Mutating an antibody Fv against an excisionase family protein

The target is an excisionase family protein from Enterobacteriaceae, or possibly one domain of it, with this sequence: MAAPQVVYNVGWVVGEGLMALTGLPKRQLKAYRQERWIEGVHFKRVPAKENAEIERATIWYFYPLIDQFIQDA

The site is mostly helical, with a short connecting loop. The binder is an antibody Fv, whose heavy and light variable domains start as: VH: EVQLVQSGAEVKKPGASVKVSCKASGYKFTFFFIYWVRQAPGQGLEWIGEIFPKNGDANFNEKFKSRATLTVDTSTSTAYLELSSLRSEDTAVYYCARIFINDYWGQGTLVTVSS VL: DIQMTQSPSSLSASVGDRVTITCKASQNIGLFVAWFQQKPGKAPKGLIRSVSILFSGVPSRFSGSGSGTDFTLTISSLQPEDFATYYCQQWYDDPVTFGQGTKVEIK

Folding the sequences together gives this model.
Amino acid sequence: MAAPQVVYNVGWVVGEGLMALTGLPKRQLKAYRQERWIEGVHFKRVPAKENAEIERATIWYFYPLIDQFIQDA
Amino acid sequence: EVQLVQSGAEVKKPGASVKVSCKASGYKFTFFFIYWVRQAPGQGLEWIGEIFPKNGDANFNEKFKSRATLTVDTSTSTAYLELSSLRSEDTAVYYCARIFINDYWGQGTLVTVSS
Amino acid sequence: DIQMTQSPSSLSASVGDRVTITCKASQNIGLFVAWFQQKPGKAPKGLIRSVSILFSGVPSRFSGSGSGTDFTLTISSLQPEDFATYYCQQWYDDPVTFGQGTKVEIK
Repeated sequence: MAAPQVVYNVGWVVGEGLMALTGLPKRQLKAYRQERWIEGVHFKRVPAKENAEIERATIWYFYPLIDQFIQDA
Repeated sequence: EVQLVQSGAEVKKPGASVKVSCKASGYKFTFFFIYWVRQAPGQGLEWIGEIFPKNGDANFNEKFKSRATLTVDTSTSTAYLELSSLRSEDTAVYYCARIFINDYWGQGTLVTVSS
Repeated sequence: DIQMTQSPSSLSASVGDRVTITCKASQNIGLFVAWFQQKPGKAPKGLIRSVSILFSGVPSRFSGSGSGTDFTLTISSLQPEDFATYYCQQWYDDPVTFGQGTKVEIK
């Protein structure tokens, strides 16, 4: 039997979803983005509209790699 | 295994300060926030604040902000809570915790404030 | 501050009983509630976060439900080791606040 494929678009969540999955309060998410997590790996910025400025974008988190972050620490 | 080991019980007079330590082991200390929670005898739990050891940033319950100080020493993997201007209502067991998906708690430190 | 009100404040039950503890928030907190167990002389232990997600190693007899302002912790078949005080907690907004606790005594 072949190993199951991981579907990487499963597990992307916005900040409130990540809070729910991890128990982290909102203020900690910024600290982790700045100090520990890697843009393009653990999180990405998605503009609300096409051509919107990136600093106004919604932040999406990839839960599987954030969960793995705990195991690597 | 993850462990948080706290300093021993303290007896203080009103107006004094206390400094409780919380030594972490079994994980990378600078990777996770440390929470501080207290529990007065026969009472519920009360959140004091949190600190991120990577950069030393702390966030407090407003109730304690003027009297509480949170610090870390990354060379010893130890977090500290200092509470000043102690009153009898500060008598409590003080806990440190690491919470990220799962939780790990120190054993608690009883601080007794009496005249 | 968001107030968390638990009921009952205490209860007695027999081994094998289904136990239900409720927690009511003073405002809508979505799903940002956790449940903790504390035995006398011990630190709290996480049971459930985000309404219904069990912490690692927590027995499946513990479950949670609810949303918004009304939340429930259920123990489907009470065991002798479940004698403890149970606290709900919200972490939707600062300060983090806990319910006043529910003491569960085994008859």

The site takes in target residues from Glu16 to Arg36, including the loop Gly23 to Pro25, and the end of the chain around Phe69 to Ala73. Binder residues carry H: for the heavy chain or L: for the light chain, and target residues have no prefix. Numbering is sequential along each chain and follows no antibody scheme. All structures and binding outcomes here are computed, not measured. Each variant is made from, and compared with, the best design so far, called the baseline.

Is the H:K28W variant better, worse or tied? It is predicted to be worse. In the baseline, H:Lys28 in CDR-H1 rests against Ala73, the target's last residue. The variant has no reliable modelled pose, so a poor fit for the bulky tryptophan is only a guess. The lysine stays.

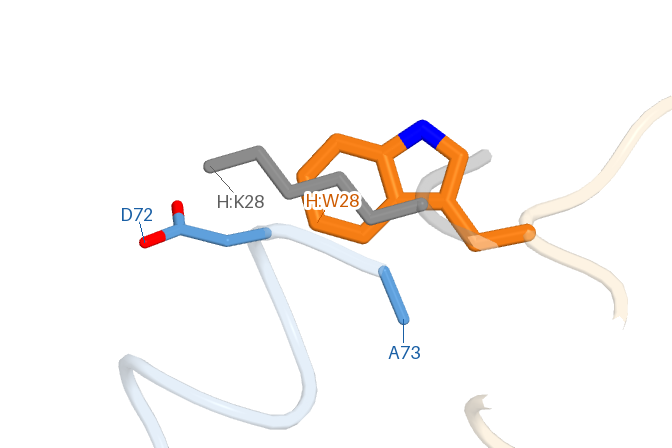
H:K28W near Asp72 and Ala73, with the old side chain in gray, the new one in orange and target residues in blue. Here and below, any dashes link polar atoms that lie close in one sampled model; the text follows the consensus of the predictions, so the two can differ.

Would the H:F100I variant outcompete the baseline for the target? Plausibly not; they are predicted to be evenly matched. H:Phe100 in CDR-H3 lies against a largely hydrophobic patch that includes Leu24, Tyr32, Trp37, Phe69 and Ile70, while isoleucine reaches only Leu24. Elsewhere, H:Phe33 gains contacts with Arg27 and Gln28, H:Tyr35 loses its hydrogen bond to Gln28, and H:Lys54 loses its salt bridge to Glu35. The changes may offset one another, and the baseline stands.

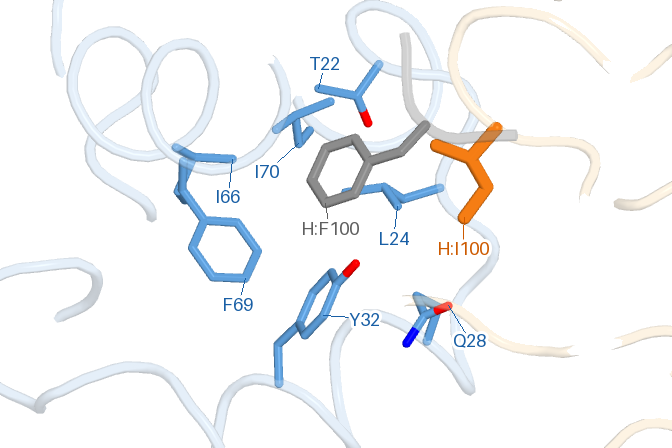
H:F100I with target residues including Leu24, Tyr32, Phe69 and Ile70.

Assuming the H:N55L variant were built, would it beat the baseline at binding? Probably not; it is expected to fall far short. H:Asn55 in CDR-H2 hydrogen-bonds to Glu35, which a leucine side chain cannot do. Losing that polar partner is a plausible cause, although the variant yields no trustworthy pose to confirm it.

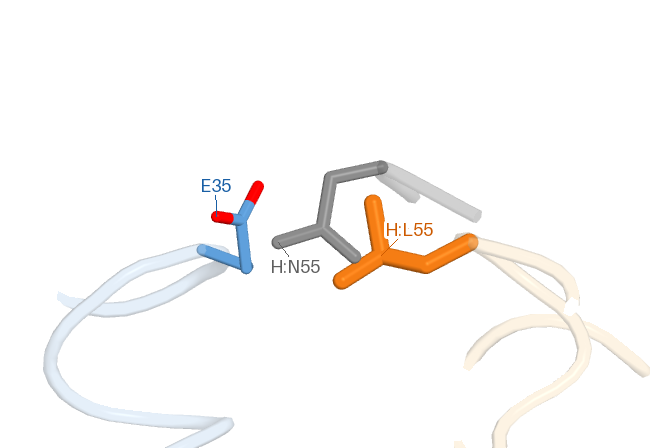
H:N55L beside the target's Glu35.

Do H:F33Q and L:W91F together improve recognition of the target? No, predicted recognition worsens greatly. H:Phe33 in CDR-H1 packs against Gln28, Ala31 and Tyr32, and L:Trp91 in CDR-L3 covers Met19, Gly23 and Pro25. Both mutations remove aromatic surface, which may weaken the packing. The new pose is uncertain, and neither mutation can be blamed alone.

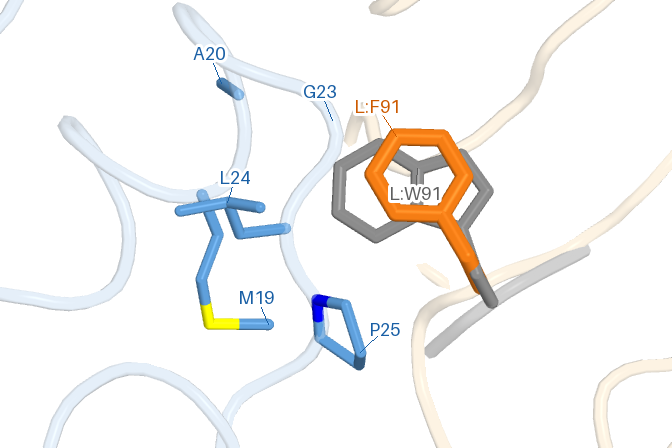
L:W91F, with the variant laid onto the earlier design's pose, near Met19, Gly23 and Pro25.

Would H:K54F with H:I101V disrupt binding? No, the pair enhances predicted binding and becomes the baseline. In CDR-H2, H:Phe54 gives up the lysine's salt bridge to Glu35 but still lies against Glu35 and Arg36, whose carbon chains can support a ring. In CDR-H3, H:Ile101 touches Thr22, Tyr63 and Ile70 and shares a backbone hydrogen bond with Thr22; the smaller valine meets Leu24 instead. H:Phe33 gains contacts while H:Phe100 sheds some, suggesting that the interface resettles. The credit cannot be split between the mutations.

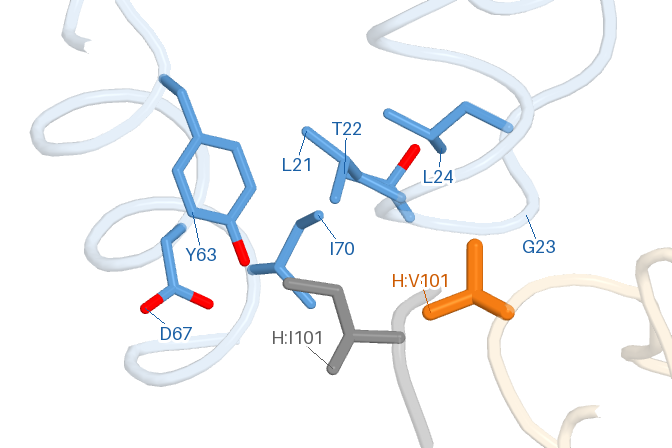
H:I101V with target residues including Thr22, Leu24, Tyr63 and Ile70.

What do H:Y27L and L:L31F do to the interaction? They are predicted to loosen it. H:Tyr27 in CDR-H1 only grazes Ala73, and leucine there makes no lasting contact. Position L:31 in CDR-L1 touches Ala20 with either side chain. The cost may be indirect, since hydrogen bonds from H:Thr30 to Arg36 and from L:Tyr92 to Lys26 disappear, as does the contact of L:Phe32 with Ala20. Neither mutation is kept.

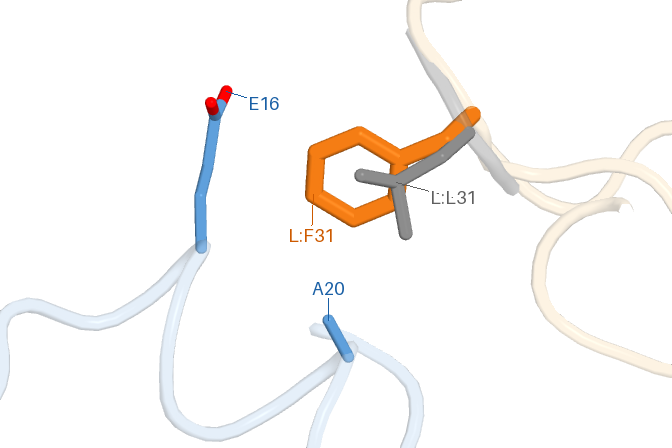
L:L31F near the target's Glu16 and Ala20.

Does the H:F52M variant come out better, worse or tied? Far worse, by prediction. H:Phe52 in CDR-H2 sits against Ala31, Tyr32, Glu35 and Arg36. Methionine is also hydrophobic, though flexible and without a ring. With no dependable pose for the variant, the reason for the drop remains open.

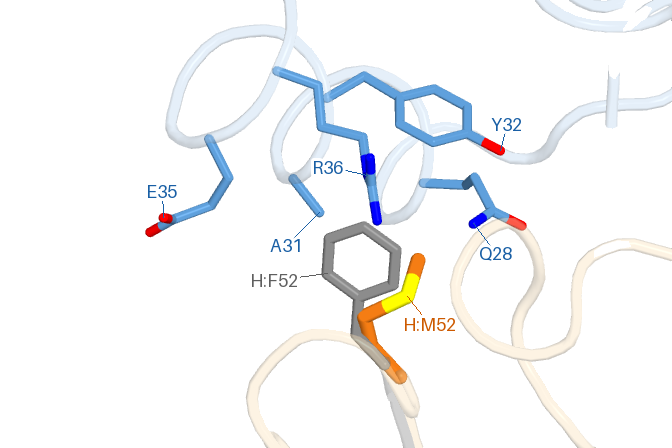
H:F52M with the target's Gln28, Ala31, Tyr32, Glu35 and Arg36.

Would the L:F32P variant outcompete the baseline? No, it is predicted to lose. L:Phe32 in CDR-L1 spans Glu16, Met19 and Ala20, whereas proline retains only Met19. L:Ser50 picks up contact with Ala20, but apparently that is not enough. Proline may cover too little of this helix, or constrain its own loop.

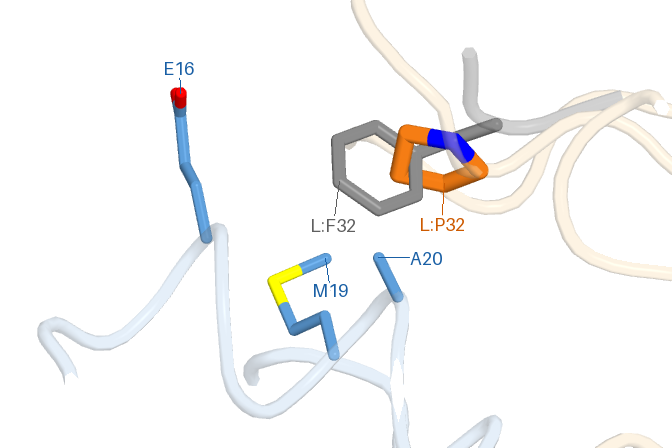
L:F32P beside the target's Glu16, Met19 and Ala20.

If the L:F32L variant were built, would it beat the baseline? Most likely yes, according to the prediction, and it becomes the new baseline. Leucine lets go of Glu16 but holds both Met19 and Ala20. L:Ser50 also packs against Ala20, and L:Asp93 gains a salt bridge to Lys26, although H:Lys28 leaves Asp72. A medium-sized hydrophobic side chain may cover the helix while letting its neighbours approach.

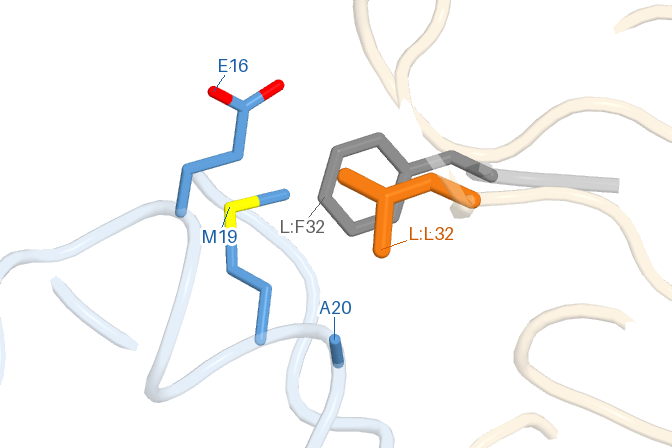
L:F32L beside the target's Glu16, Met19 and Ala20.

Does H:F54E confer improved recognition? No; predicted recognition is about the same. Where phenylalanine packs against Glu35 and Arg36, glutamate forms a salt bridge with Arg36 but brings its negative charge close to Glu35. Attraction and repulsion may roughly cancel. H:Phe54 stays.

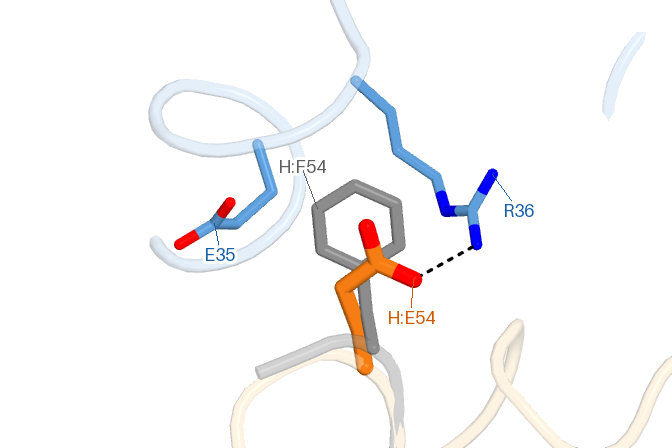
H:F54E near the target's Glu35 and Arg36.

Would L:F32L's leucine changed to serine (L:L32S), together with L:R49Y, disrupt binding? Yes, modelled binding is severely disrupted. Serine merely brushes Met19, where leucine covers Met19 and Ala20. The framework residue L:Arg49 hydrogen-bonds to the backbone of Ala20 and Leu21 and touches Thr22 and Gly23; tyrosine keeps only the Gly23 contact. The salt bridge from L:Asp93 to Lys26 also goes. Lost packing and lost polar bonds could each contribute, and both mutations are dropped.

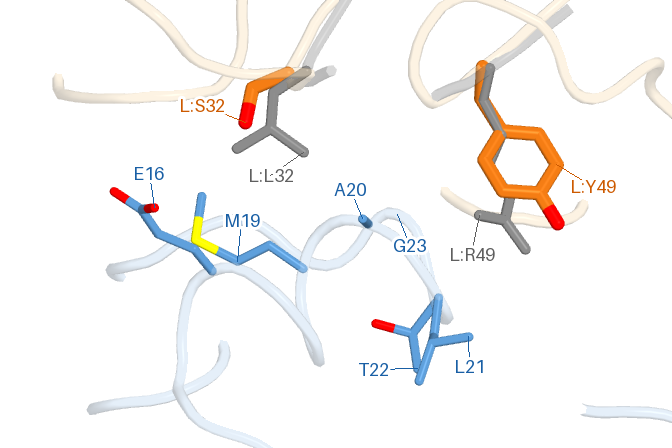
L:R49Y and L:L32S with the target's Glu16 and Met19 through Gly23.

What do H:N55M and L:I29K do to the interaction? They loosen it greatly in the prediction. Methionine still touches Glu35 but lacks the asparagine's hydrogen bond. L:Ile29 in CDR-L1 scarcely reaches Glu16, and lysine there finds no stable target partner. The result echoes H:N55L and points to the hydrogen bond, although L:I29K may share the blame.

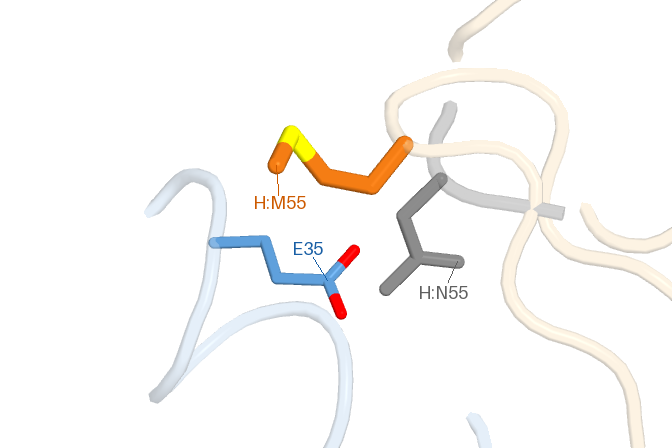
H:N55M beside the target's Glu35.

Is the H:F52D variant better, worse or tied? It is predicted to be better, and it is carried forward. Aspartate gives up the ring's packing against Ala31, Tyr32 and Glu35 and sits near the like charge of Glu35. The only contact gained is between L:Leu31 and Ala20, so the contacts do not explain this improvement.

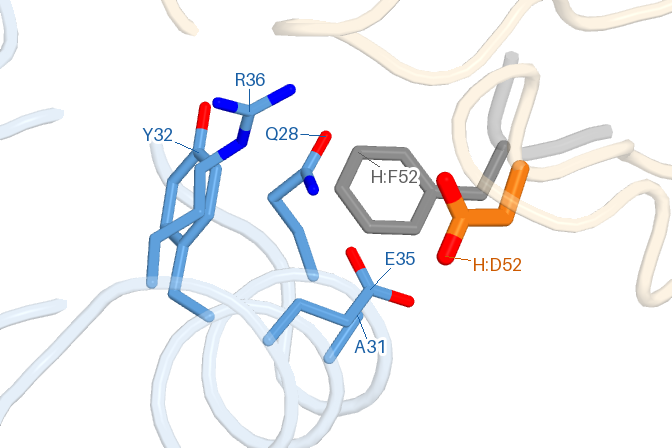
H:F52D with the target's Gln28, Ala31, Tyr32, Glu35 and Arg36.

Would the H:K28R variant outcompete the baseline? Plausibly not; their computed binding is about even. H:Lys28 now touches Ala73 and hydrogen-bonds to the backbone of Asp72. Arginine loses that bond but keeps the Ala73 contact and the positive charge, which may be sufficient. The lysine remains.

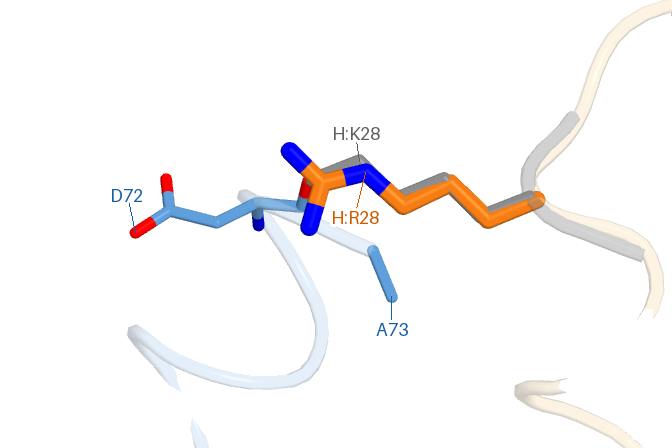
H:K28R near the target's Asp72 and Ala73.

Assuming a variant with L:Y92K and L:V96Y were built, would it beat the baseline? Most likely yes; predicted binding improves, and both CDR-L3 mutations are kept. L:Tyr92 only skims Glu16, Met19 and Lys26, whereas lysine forms a salt bridge with Glu16. L:Val96 has no consistent target contact, whereas the larger tyrosine reaches Pro25. Either new contact, or both, could account for the gain.

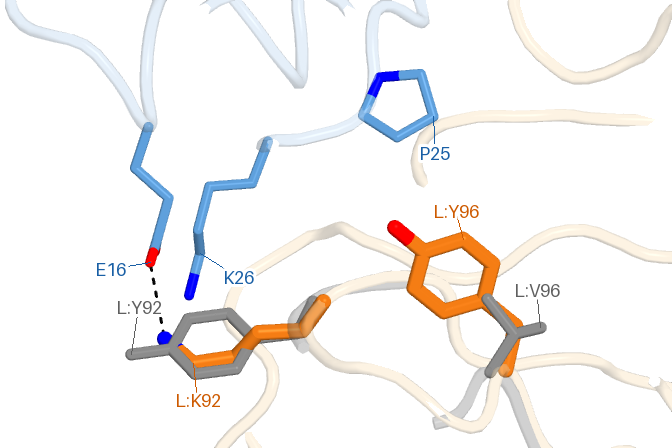
L:Y92K and L:V96Y with the target's Glu16, Pro25 and Lys26.

This variant is the best design overall and is predicted to bind far better than the start, with a confidently modelled interface. It carries H:F52D, H:K54F, H:I101V, L:F32L, L:Y92K and L:V96Y, and its sequence is: VH: EVQLVQSGAEVKKPGASVKVSCKASGYKFTFFFIYWVRQAPGQGLEWIGEIDPFNGDANFNEKFKSRATLTVDTSTSTAYLELSSLRSEDTAVYYCARIFVNDYWGQGTLVTVSS VL: DIQMTQSPSSLSASVGDRVTITCKASQNIGLLVAWFQQKPGKAPKGLIRSVSILFSGVPSRFSGSGSGTDFTLTISSLQPEDFATYYCQQWKDDPYTFGQGTKVEIK

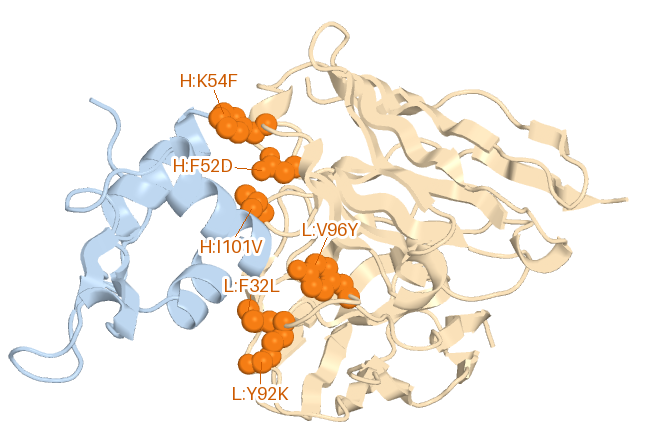
The whole final complex, with the target in pale blue, the binder in pale orange and the side chains that differ from the start as orange spheres.

Along Met19 to Pro25, the predictions favor hydrophobic cover with polar partners around it. The clearest case is leucine at L:32, which does better than phenylalanine or proline. L:Trp91, L:Tyr96, H:Phe100 and H:Val101 extend that cover, L:Arg49 bonds to the target's backbone, and L:Lys92 and L:Asp93 pair with Glu16 and Lys26. Support for most of these comes from paired mutations or modelled contacts alone.

On the heavy-chain side, the predictions favor asparagine at H:55 as a hydrogen-bond donor to Glu35, and aspartate at H:52 for reasons that remain unclear. The favored designs also keep the ring of H:Phe33 against Gln28 and Ala31, and a long, positive side chain at H:28 beside Ala73. There is latitude at H:54 for phenylalanine or glutamate and, at least in the starting design, at H:100 for isoleucine. The predictions argue against hydrophobic replacements at H:55, methionine at H:52, tryptophan at H:28 and proline at L:32, and against the pairs H:F33Q with L:W91F, H:Y27L with L:L31F, and L:L32S with L:R49Y.